Q: The target is a YbaK/EbsC family protein from the Terrabacteria group.

Target sequence: MNTPNFNVYEAIISLLDKHHANYHVLDHEPEGQSELVSQIRGNDLSQGAKAMVLMVKVSKKTSQYYLAVIPANKQIDFDAIKELCPGAKRVMFAPPEKAEKLTNCTMGAVPPFSFHPELNLVVDPLLLKNEVIVFNAGKLDKSIFLSSESYIKTVNPQIKNIVK

Starting minibinder: EDPFQALHEPYRAIYKALRKALKGATSEEEKARVLQLMEGKRQEYRKERWAIWREQDRRRRRRRRRRQRRQ

In silico complex, binder last:
């Protein structure tokens, strides 16, 4: 019996269905860039959940990883991320190969879900002011429109002010 | 069968056509007009998506209340 490959999209759907979440899936042409995909999907850019993998250096030998989720029309406040992690010295985008390993996703397809124990999810509350959030769901050609109420109930994320 | 996907198909066609028109625009005035048309079509589509969403959400909330009452 082969070890099943982890499929991020199927994991999200299974999790959402288990929690009776209010969502729908949209199939579209592949696009990972936030502004372009918002035009394809027709959503307001502020509804887009932009998920970025950050590396926080605590010492020369120790790093911690965050999945920082913000509205797609906003930018990460790196100082705010630094303050989340005691002893943090530097915050930067994780190297692409590490980010793909932690997320099992191509860049641009990363959803606002962490399935890796080393990847700490943090979400900015401005995103959650939207009744519906939208994101690429582990694939560049599939988006999920998800009730923010359902997202919170399903994921119970750490919520912190992390945008500029 | 999927009302969101069915609604999306005509929008996708319009978006592609306007995107092509934007690439072919040779003046800032033409670019601005195409962008305004794109935004108008996007807002029409968004409004229709919200209508489907709200109807489905009302049905979902009714089903949830029925399940809670059966315990």
């Amino acid at each position: 019996m082969n070890t099943p490959n982890f499929n991020v999209y199927e994991a999200i759907i299974s999790l959402l269905d288990k929690h009776h979440a209010n969502y729908h899936v949209l199939d579209h042409e592949p696009e990972g860039q936030s502004e372009l995909v918002s035009q394809i999907r027709g959503n307001d850019l502020s509804q887009g959940a932009k998920a970025m993998v950050l590396m926080v250096k605590v010492s020369k030998k120790t790093s911690q990883y965050y999945l920082a989720v913000i509205p797609a029309n906003k930018q990460i406040d790196f100082d705010a991320i630094k303050e989340l992690c005691p002893g943090a010295k530097r915050v930067m985008f994780a190297p692409p190969e590490k980010a793909e390993k932690l997320t099992n996703c191509t860049m641009g397809a990363v959803p606002p879900f962490s399935f890796h124990p080393e990847l700490n999810l943090v979400v900015d509350p401005l995103l959650l002011k939207n009744e519906v959030i939208v994101f690429n769901a582990g694939k560049l050609d599939k988006s999920i429109f998800l009730s923010s109420e359902s997202y919170i109930k399903t994921v119970n994320p750490q919520i912190k002010n992390i945008v500029k | 069968e999927d009302p969101f996907q069915a609604l999306h198909e005509p929008y996708r066609a319009i978006y592609k056509a306007l995107r092509k028109a934007l690439k072919g625009a040779t003046s800032e005035e033409e670019k601005a007009r195409v962008l305004q048309l794109m935004e108008g079509k996007r807002q029409e589509y968004r409004k229709e998506r919200w209508a489907i969403w709200r109807e489905q959400d009302r049905r979902r909330r009714r089903r949830r209340r029925r399940r809670q009452r059966r315990q």

A: Every structure and outcome here is a computational prediction, with no experimental measurement behind it.

Q: The first candidate is Phe4→Arg + Lys16→Glu, in the binder's first helix. Phe4 rests against the target's His24, and Lys16 grazes its Glu29. Would this pair mature affinity?

A: No, predicted affinity erodes sharply, and no reliable bound arrangement emerges. Losing an aromatic contact or putting an acid near Glu29 could each hurt, but their effects can't be separated.

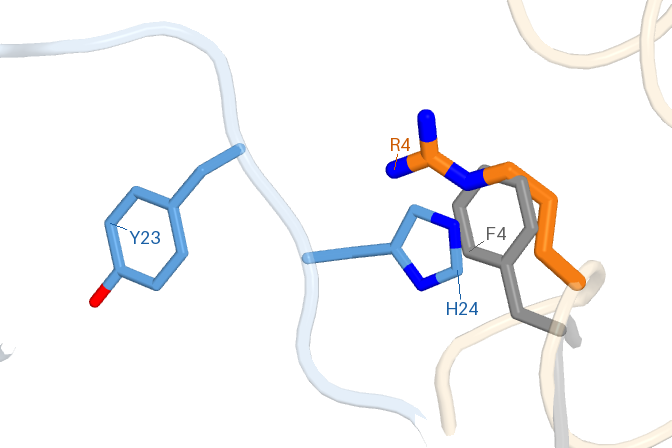
Phe4→Arg beside target Tyr23 and His24, with the old side chain gray, the new one orange and target residues blue. Each close-up shows one of several predicted models, with close polar atoms joined by dashes; the text goes by what most predictions agree on, which may be fewer bonds.

Q: Binder Tyr11, in the same helix, hydrogen-bonds to the backbone of target Gln39. How does Tyr11→Ser alter recognition?

A: Predicted recognition worsens greatly, and the binder's placement becomes uncertain. Serine keeps a hydroxyl but is probably too short to deliver it to that backbone.

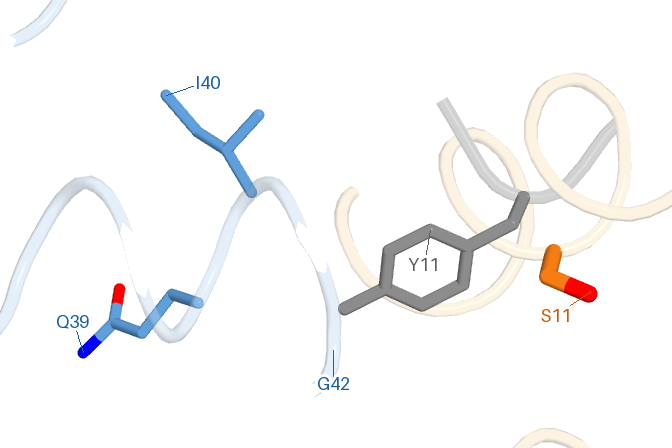
Tyr11→Ser with target Gln39, Ile40 and Gly42.

Q: In the binder's second helix, Arg42 lies against target Gly42, hydrogen-bonds to the Gly42 and Asn43 backbone, and forms a salt bridge with Asp44. Would Arg42→Lys tighten or loosen the grip?

A: Likely neither, in the model. Lysine lies against Gly42 and Asn43 and keeps the Asn43 bond, which seems to suffice without the salt bridge. Arginine stays.

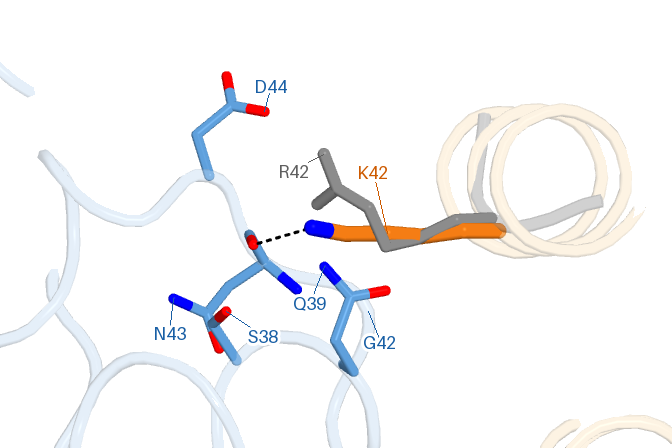
Arg42→Lys with target Gln39, Gly42, Asn43 and Asp44.

Q: Binder Tyr15, in the first helix, leans on target Gln39 and Ile40. Is Tyr15→Met an affinity-maturing mutation?

A: No, computed affinity stays about flat. Methionine makes no lasting contact, and binder Arg42 loses its bond to target Gly42. The ring appears dispensable, though nothing is gained, so it remains.

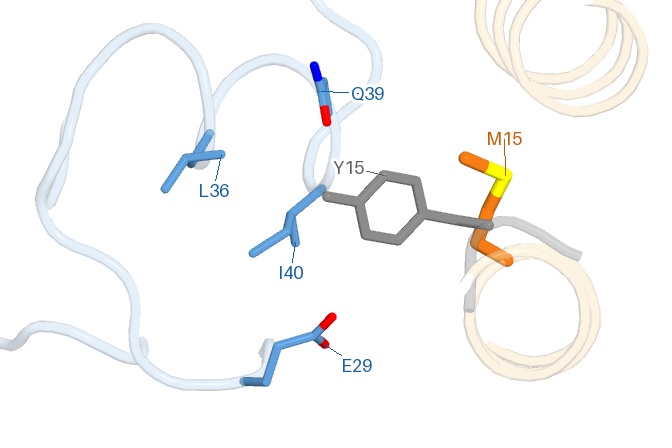
Tyr15→Met with target Leu36, Gln39 and Ile40.

Q: Binder Gln43, in the second helix, only brushes target Asp44. What does Gln43→Glu do to recognition?

A: It is predicted to worsen. Glutamate has no stable target contact, and binder Arg42 loses its Gly42 bond, although binder Arg60 gains one to the target's His20 backbone. A negative charge near Asp44 may be unwelcome.

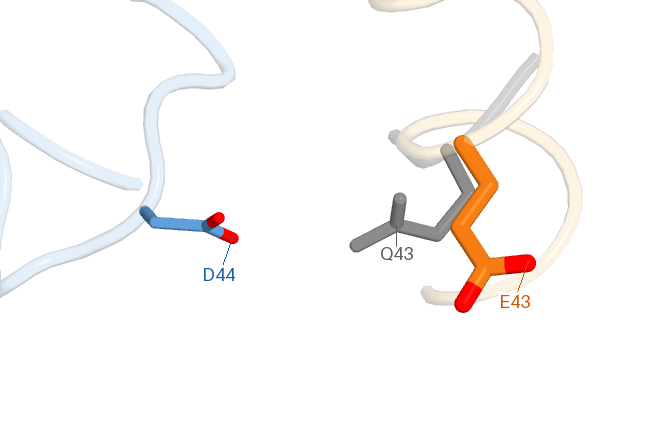
Gln43→Glu near target Asp44.

Q: Further along, binder Arg49 hydrogen-bonds to the backbone of target Arg41 and Gly42 and rests on Phe145. Would Arg49→Thr tighten or loosen the hold?

A: Loosen it considerably, by prediction. Threonine no longer engages the target, binder Gln5 stops packing against target Asp27, and binder Asp57 ends up near the like-charged target Glu131. Arginine's reach and hydrogen-bond donors probably anchor this helix.

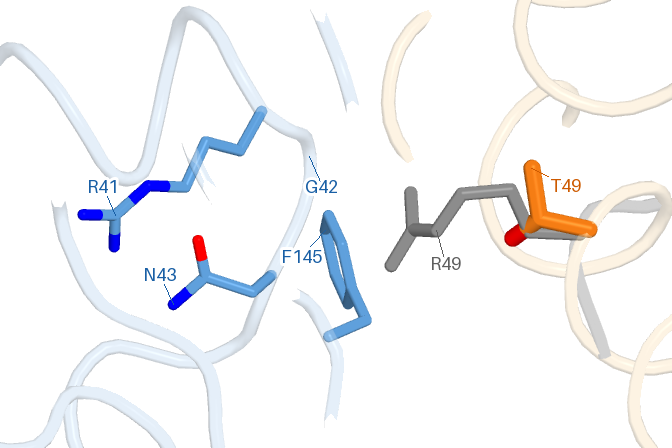
Arg49→Thr with target Arg41, Gly42 and Phe145.

Q: Binder Lys16 makes only glancing contact with target Glu29. Would Lys16→Arg mature affinity?

A: No, modelled affinity holds about level. Arginine settles against Glu29 and forms a salt bridge, but such pairs often gain little over contact with water. Lysine stays.

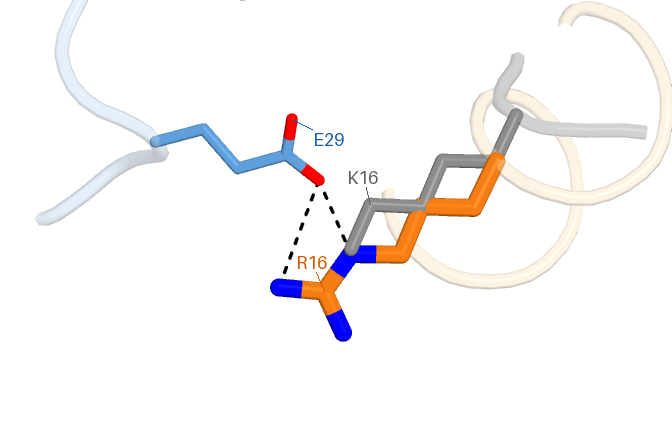
Lys16→Arg beside target Glu29.

Q: Binder Arg19, later in the first helix, just reaches target Leu36. How does Arg19→Tyr affect recognition?

A: It becomes far worse in the prediction. Tyrosine finds no steady partner, binder Arg12 moves against target Glu29, and binder Arg42 loses its Gly42 bond. These small shifts don't explain so large a drop.

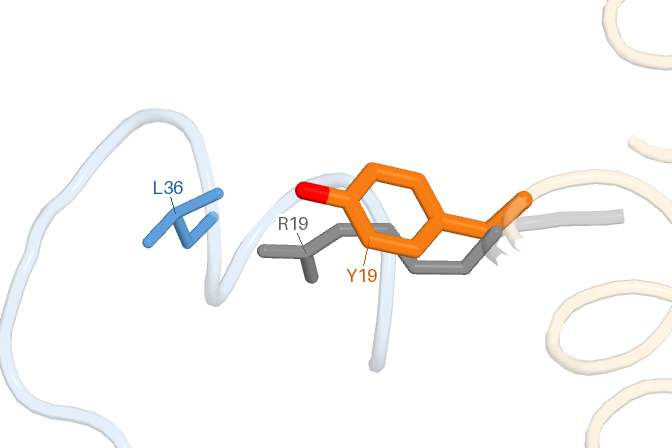
Arg19→Tyr near target Leu36.

Q: Next is Arg42→Tyr + Arg64→Tyr, both in the second helix. Binder Arg42 engages target Gly42, Asn43 and Asp44, while Arg64 has no regular partner. Tighter or looser?

A: Much looser, as modelled. Tyr42 lies against target Gln39 and Gly42 and keeps the Asn43 bond, while Tyr64 stays unengaged. Binder His8 gains contact with target Ile40, and binder Asp57 nears target Glu131. Lysine also gave up the Asp44 salt bridge, so ring bulk or lost positive charge is a likelier cause, at either position. The starting sequence remains the working design.

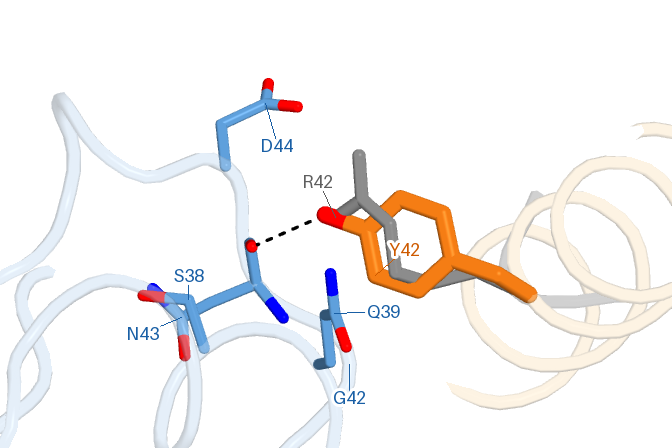
Arg42→Tyr with target Gln39, Gly42, Asn43 and Asp44.

Q: Consider Arg19→Leu + Arg60→His. Binder Arg19 skims target Leu36, and Arg60, in the second helix, rests on target Asn22. Does this mature affinity?

A: Yes, predicted affinity improves, and this becomes the working design. Leu19 makes no lasting contact, while His60 keeps the Asn22 packing and hydrogen-bonds to the target's His20 backbone. Binder Trp53 gains a hydrogen bond to target Glu131, and binder Gln56 bonds to target Asn22 and the Tyr23 backbone. The compact histidine may let the helix seat better, but neither mutation can be credited alone.

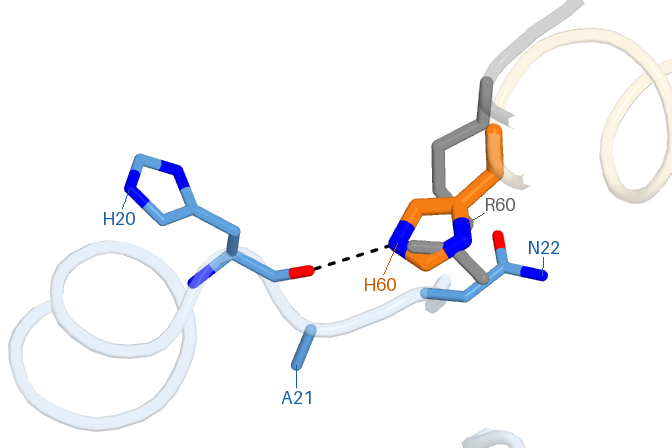
Arg60→His with target His20, Ala21 and Asn22.

Q: In this working design, binder Lys16 lies against target Glu29 in a salt bridge. How does Lys16→Leu change recognition?

A: Predicted recognition is essentially unchanged. Leucine only grazes Glu29, so, as with arginine here, the salt bridge seems to count for little. Lysine is retained.

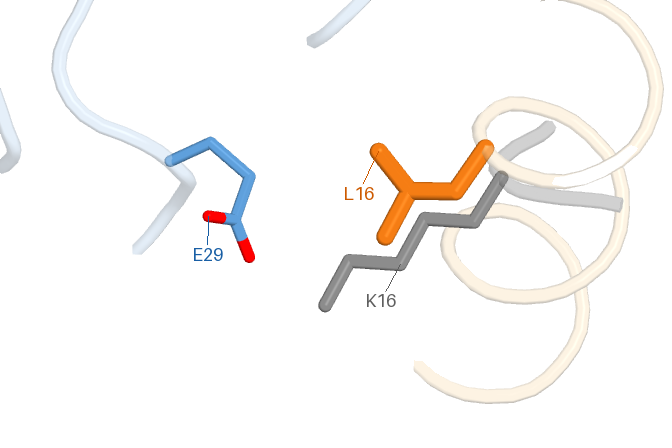
Lys16→Leu beside target Glu29.

Q: Binder Trp53 covers target Asn22, Tyr23, His24, Val132 and Ser147 and hydrogen-bonds to Glu131. Binder Gln56 bonds to Asn22 and the Tyr23 backbone. Would Trp53→Phe + Gln56→Asn tighten or loosen the grip?

A: The prediction is a far looser grip, with no dependable binding position. Phenylalanine is smaller and lacks the indole NH, and asparagine has less reach. Either or both could undo this patch.

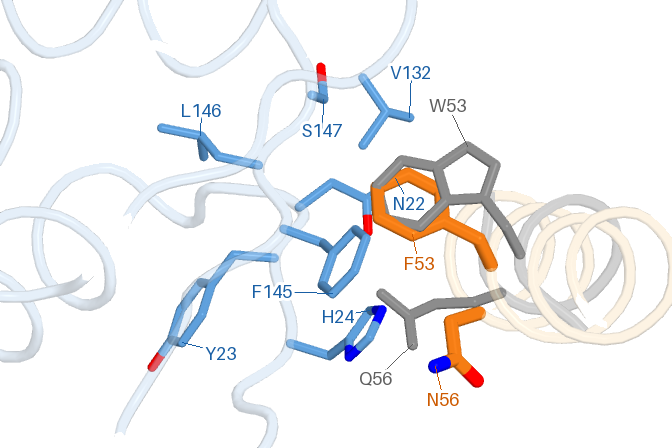
Trp53→Phe + Gln56→Asn with target Asn22, Tyr23, His24, Val132 and Ser147.

Q: Binder Arg12, in the first helix, hydrogen-bonds to the target's Asp27 backbone and lies against Glu29 in a salt bridge. Would Arg12→Glu count as affinity-maturing?

A: Yes, it matures predicted affinity and joins the working design. Glutamate packs against target His28 and Glu29 and hydrogen-bonds to the Glu29 backbone, while binder His8 gains contact with target Ile40. A carboxylate is a strong acceptor for a backbone NH, and that fit may outweigh the nearby like charge.

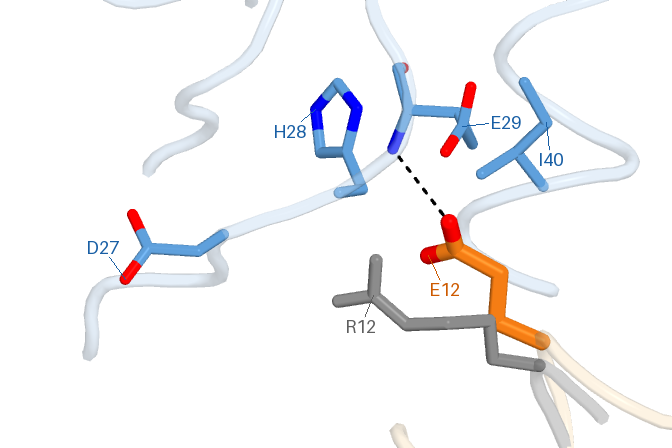
Arg12→Glu with target Asp27, His28 and Glu29.

Q: Binder Arg42 now rests on target Gln39 and Gly42 and bonds to the Asn43 backbone. How does Arg42→Lys alter recognition in this setting?

A: Computed recognition is again about the same. Lysine lies against Gly42 and Asn43 and keeps the bond. Binder Arg46 picks up packing against target Gly42, while binder His8 leaves target Ile40. Either flexible, positive side chain seems to serve, and arginine stays.

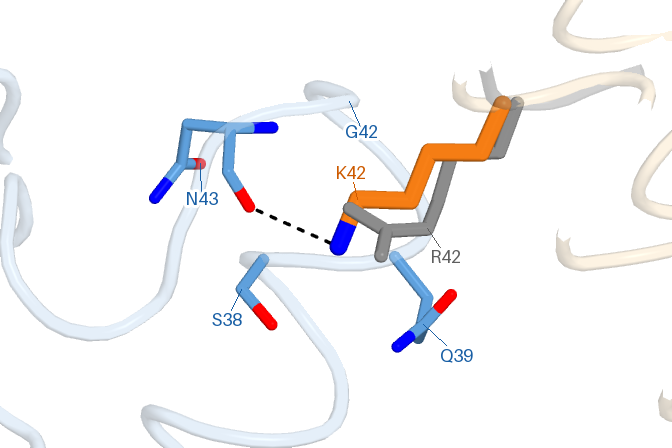
Arg42→Lys with target Gln39, Gly42 and Asn43.

Q: Binder Glu12 sits against target His28 and Glu29, bonded to the latter's backbone but close to its charge. Would Glu12→Gln tighten or loosen the hold?

A: Loosen it, the model predicts. Glutamine keeps only a faint contact with Glu29, and binder Arg49 loses its bond to target Arg41, though binder Arg46 packs against target Asp44. With similar size but a weaker acceptor, glutamine suggests that the carboxylate itself matters. Glu12 stays.

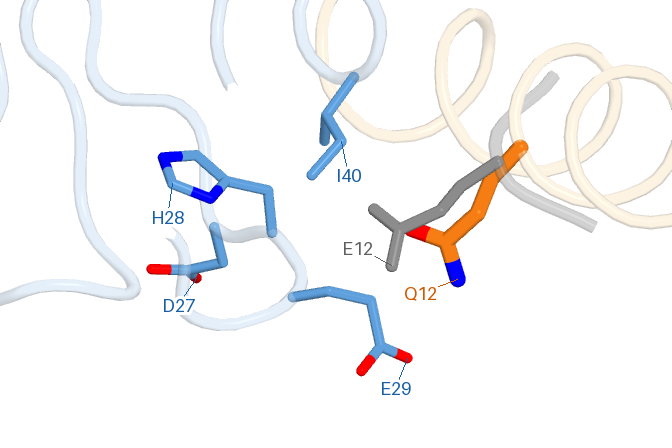
Glu12→Gln with target Asp27, His28 and Glu29.

Q: Take His8→Met + Arg42→Tyr. Binder His8, in the first helix, contacts target Leu26 and Ile40, and Arg42 meets target Gln39, Gly42 and Asn43. Would these mature affinity?

A: No, predicted affinity falls steeply, and no trustworthy complex forms. Tyr42 appears in both this pair and an earlier poor one, which makes it suspect, but it is never tested alone. Losing the histidine ring could also matter. Neither mutation is kept.

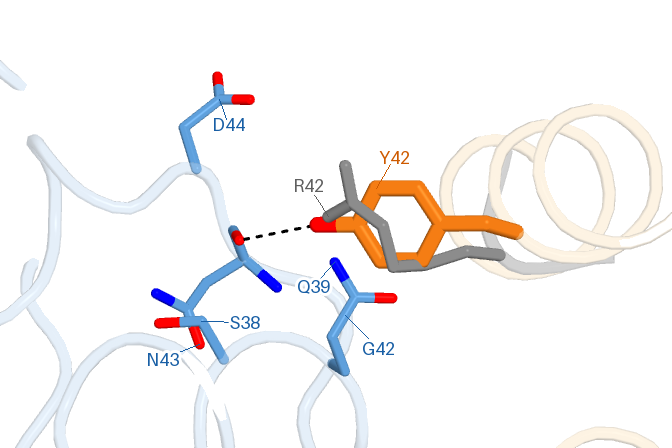
Arg42→Tyr with target Gln39, Gly42, Asn43 and Asp44.

Q: Which design is best overall?

A: The one carrying Arg12→Glu + Arg19→Leu + Arg60→His. It is predicted to bind far better than the start, with a confidently modelled interface.

Final sequence: EDPFQALHEPYEAIYKALLKALKGATSEEEKARVLQLMEGKRQEYRKERWAIWREQDRRHRRRRRRRQRRQ

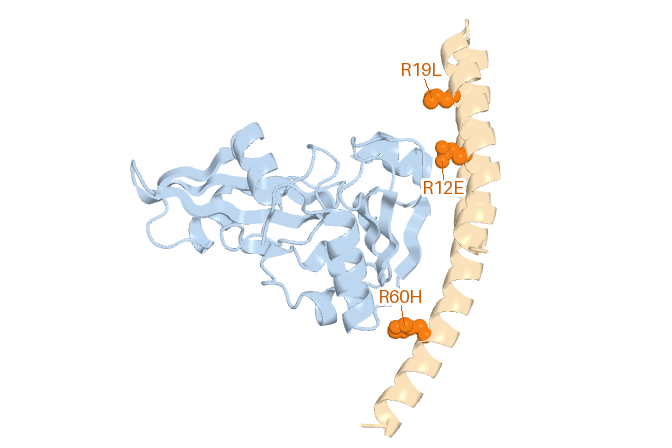
The whole final complex, with the target pale blue, the binder pale orange and side chains that differ from the start as orange spheres.

Q: What does this target want from a binder?

A: The predictions favor side chains that reach the target's backbone. The clearest cases are binder Tyr11 at target Gln39, binder Arg49 at target Arg41 and Phe145, and binder Glu12 at target Glu29, where the acid beats both arginine and glutamine.

They also favor a broad aromatic at binder position 53, over target Asn22 to His24 and Val132, supported by polar Gln56 and His60. That evidence comes from paired mutations, as does the case for Leu19 and for keeping the rings of Phe4 and His8.

Binder position 42 accepts arginine or lysine, position 15 tolerates methionine, and position 16 takes lysine, arginine or leucine, so a salt bridge alone is no promise of improvement. The predictions argue against short side chains at binder positions 11 and 49, glutamate at 43 beside target Asp44, tyrosine at 19 and, less certainly, tyrosine at 42.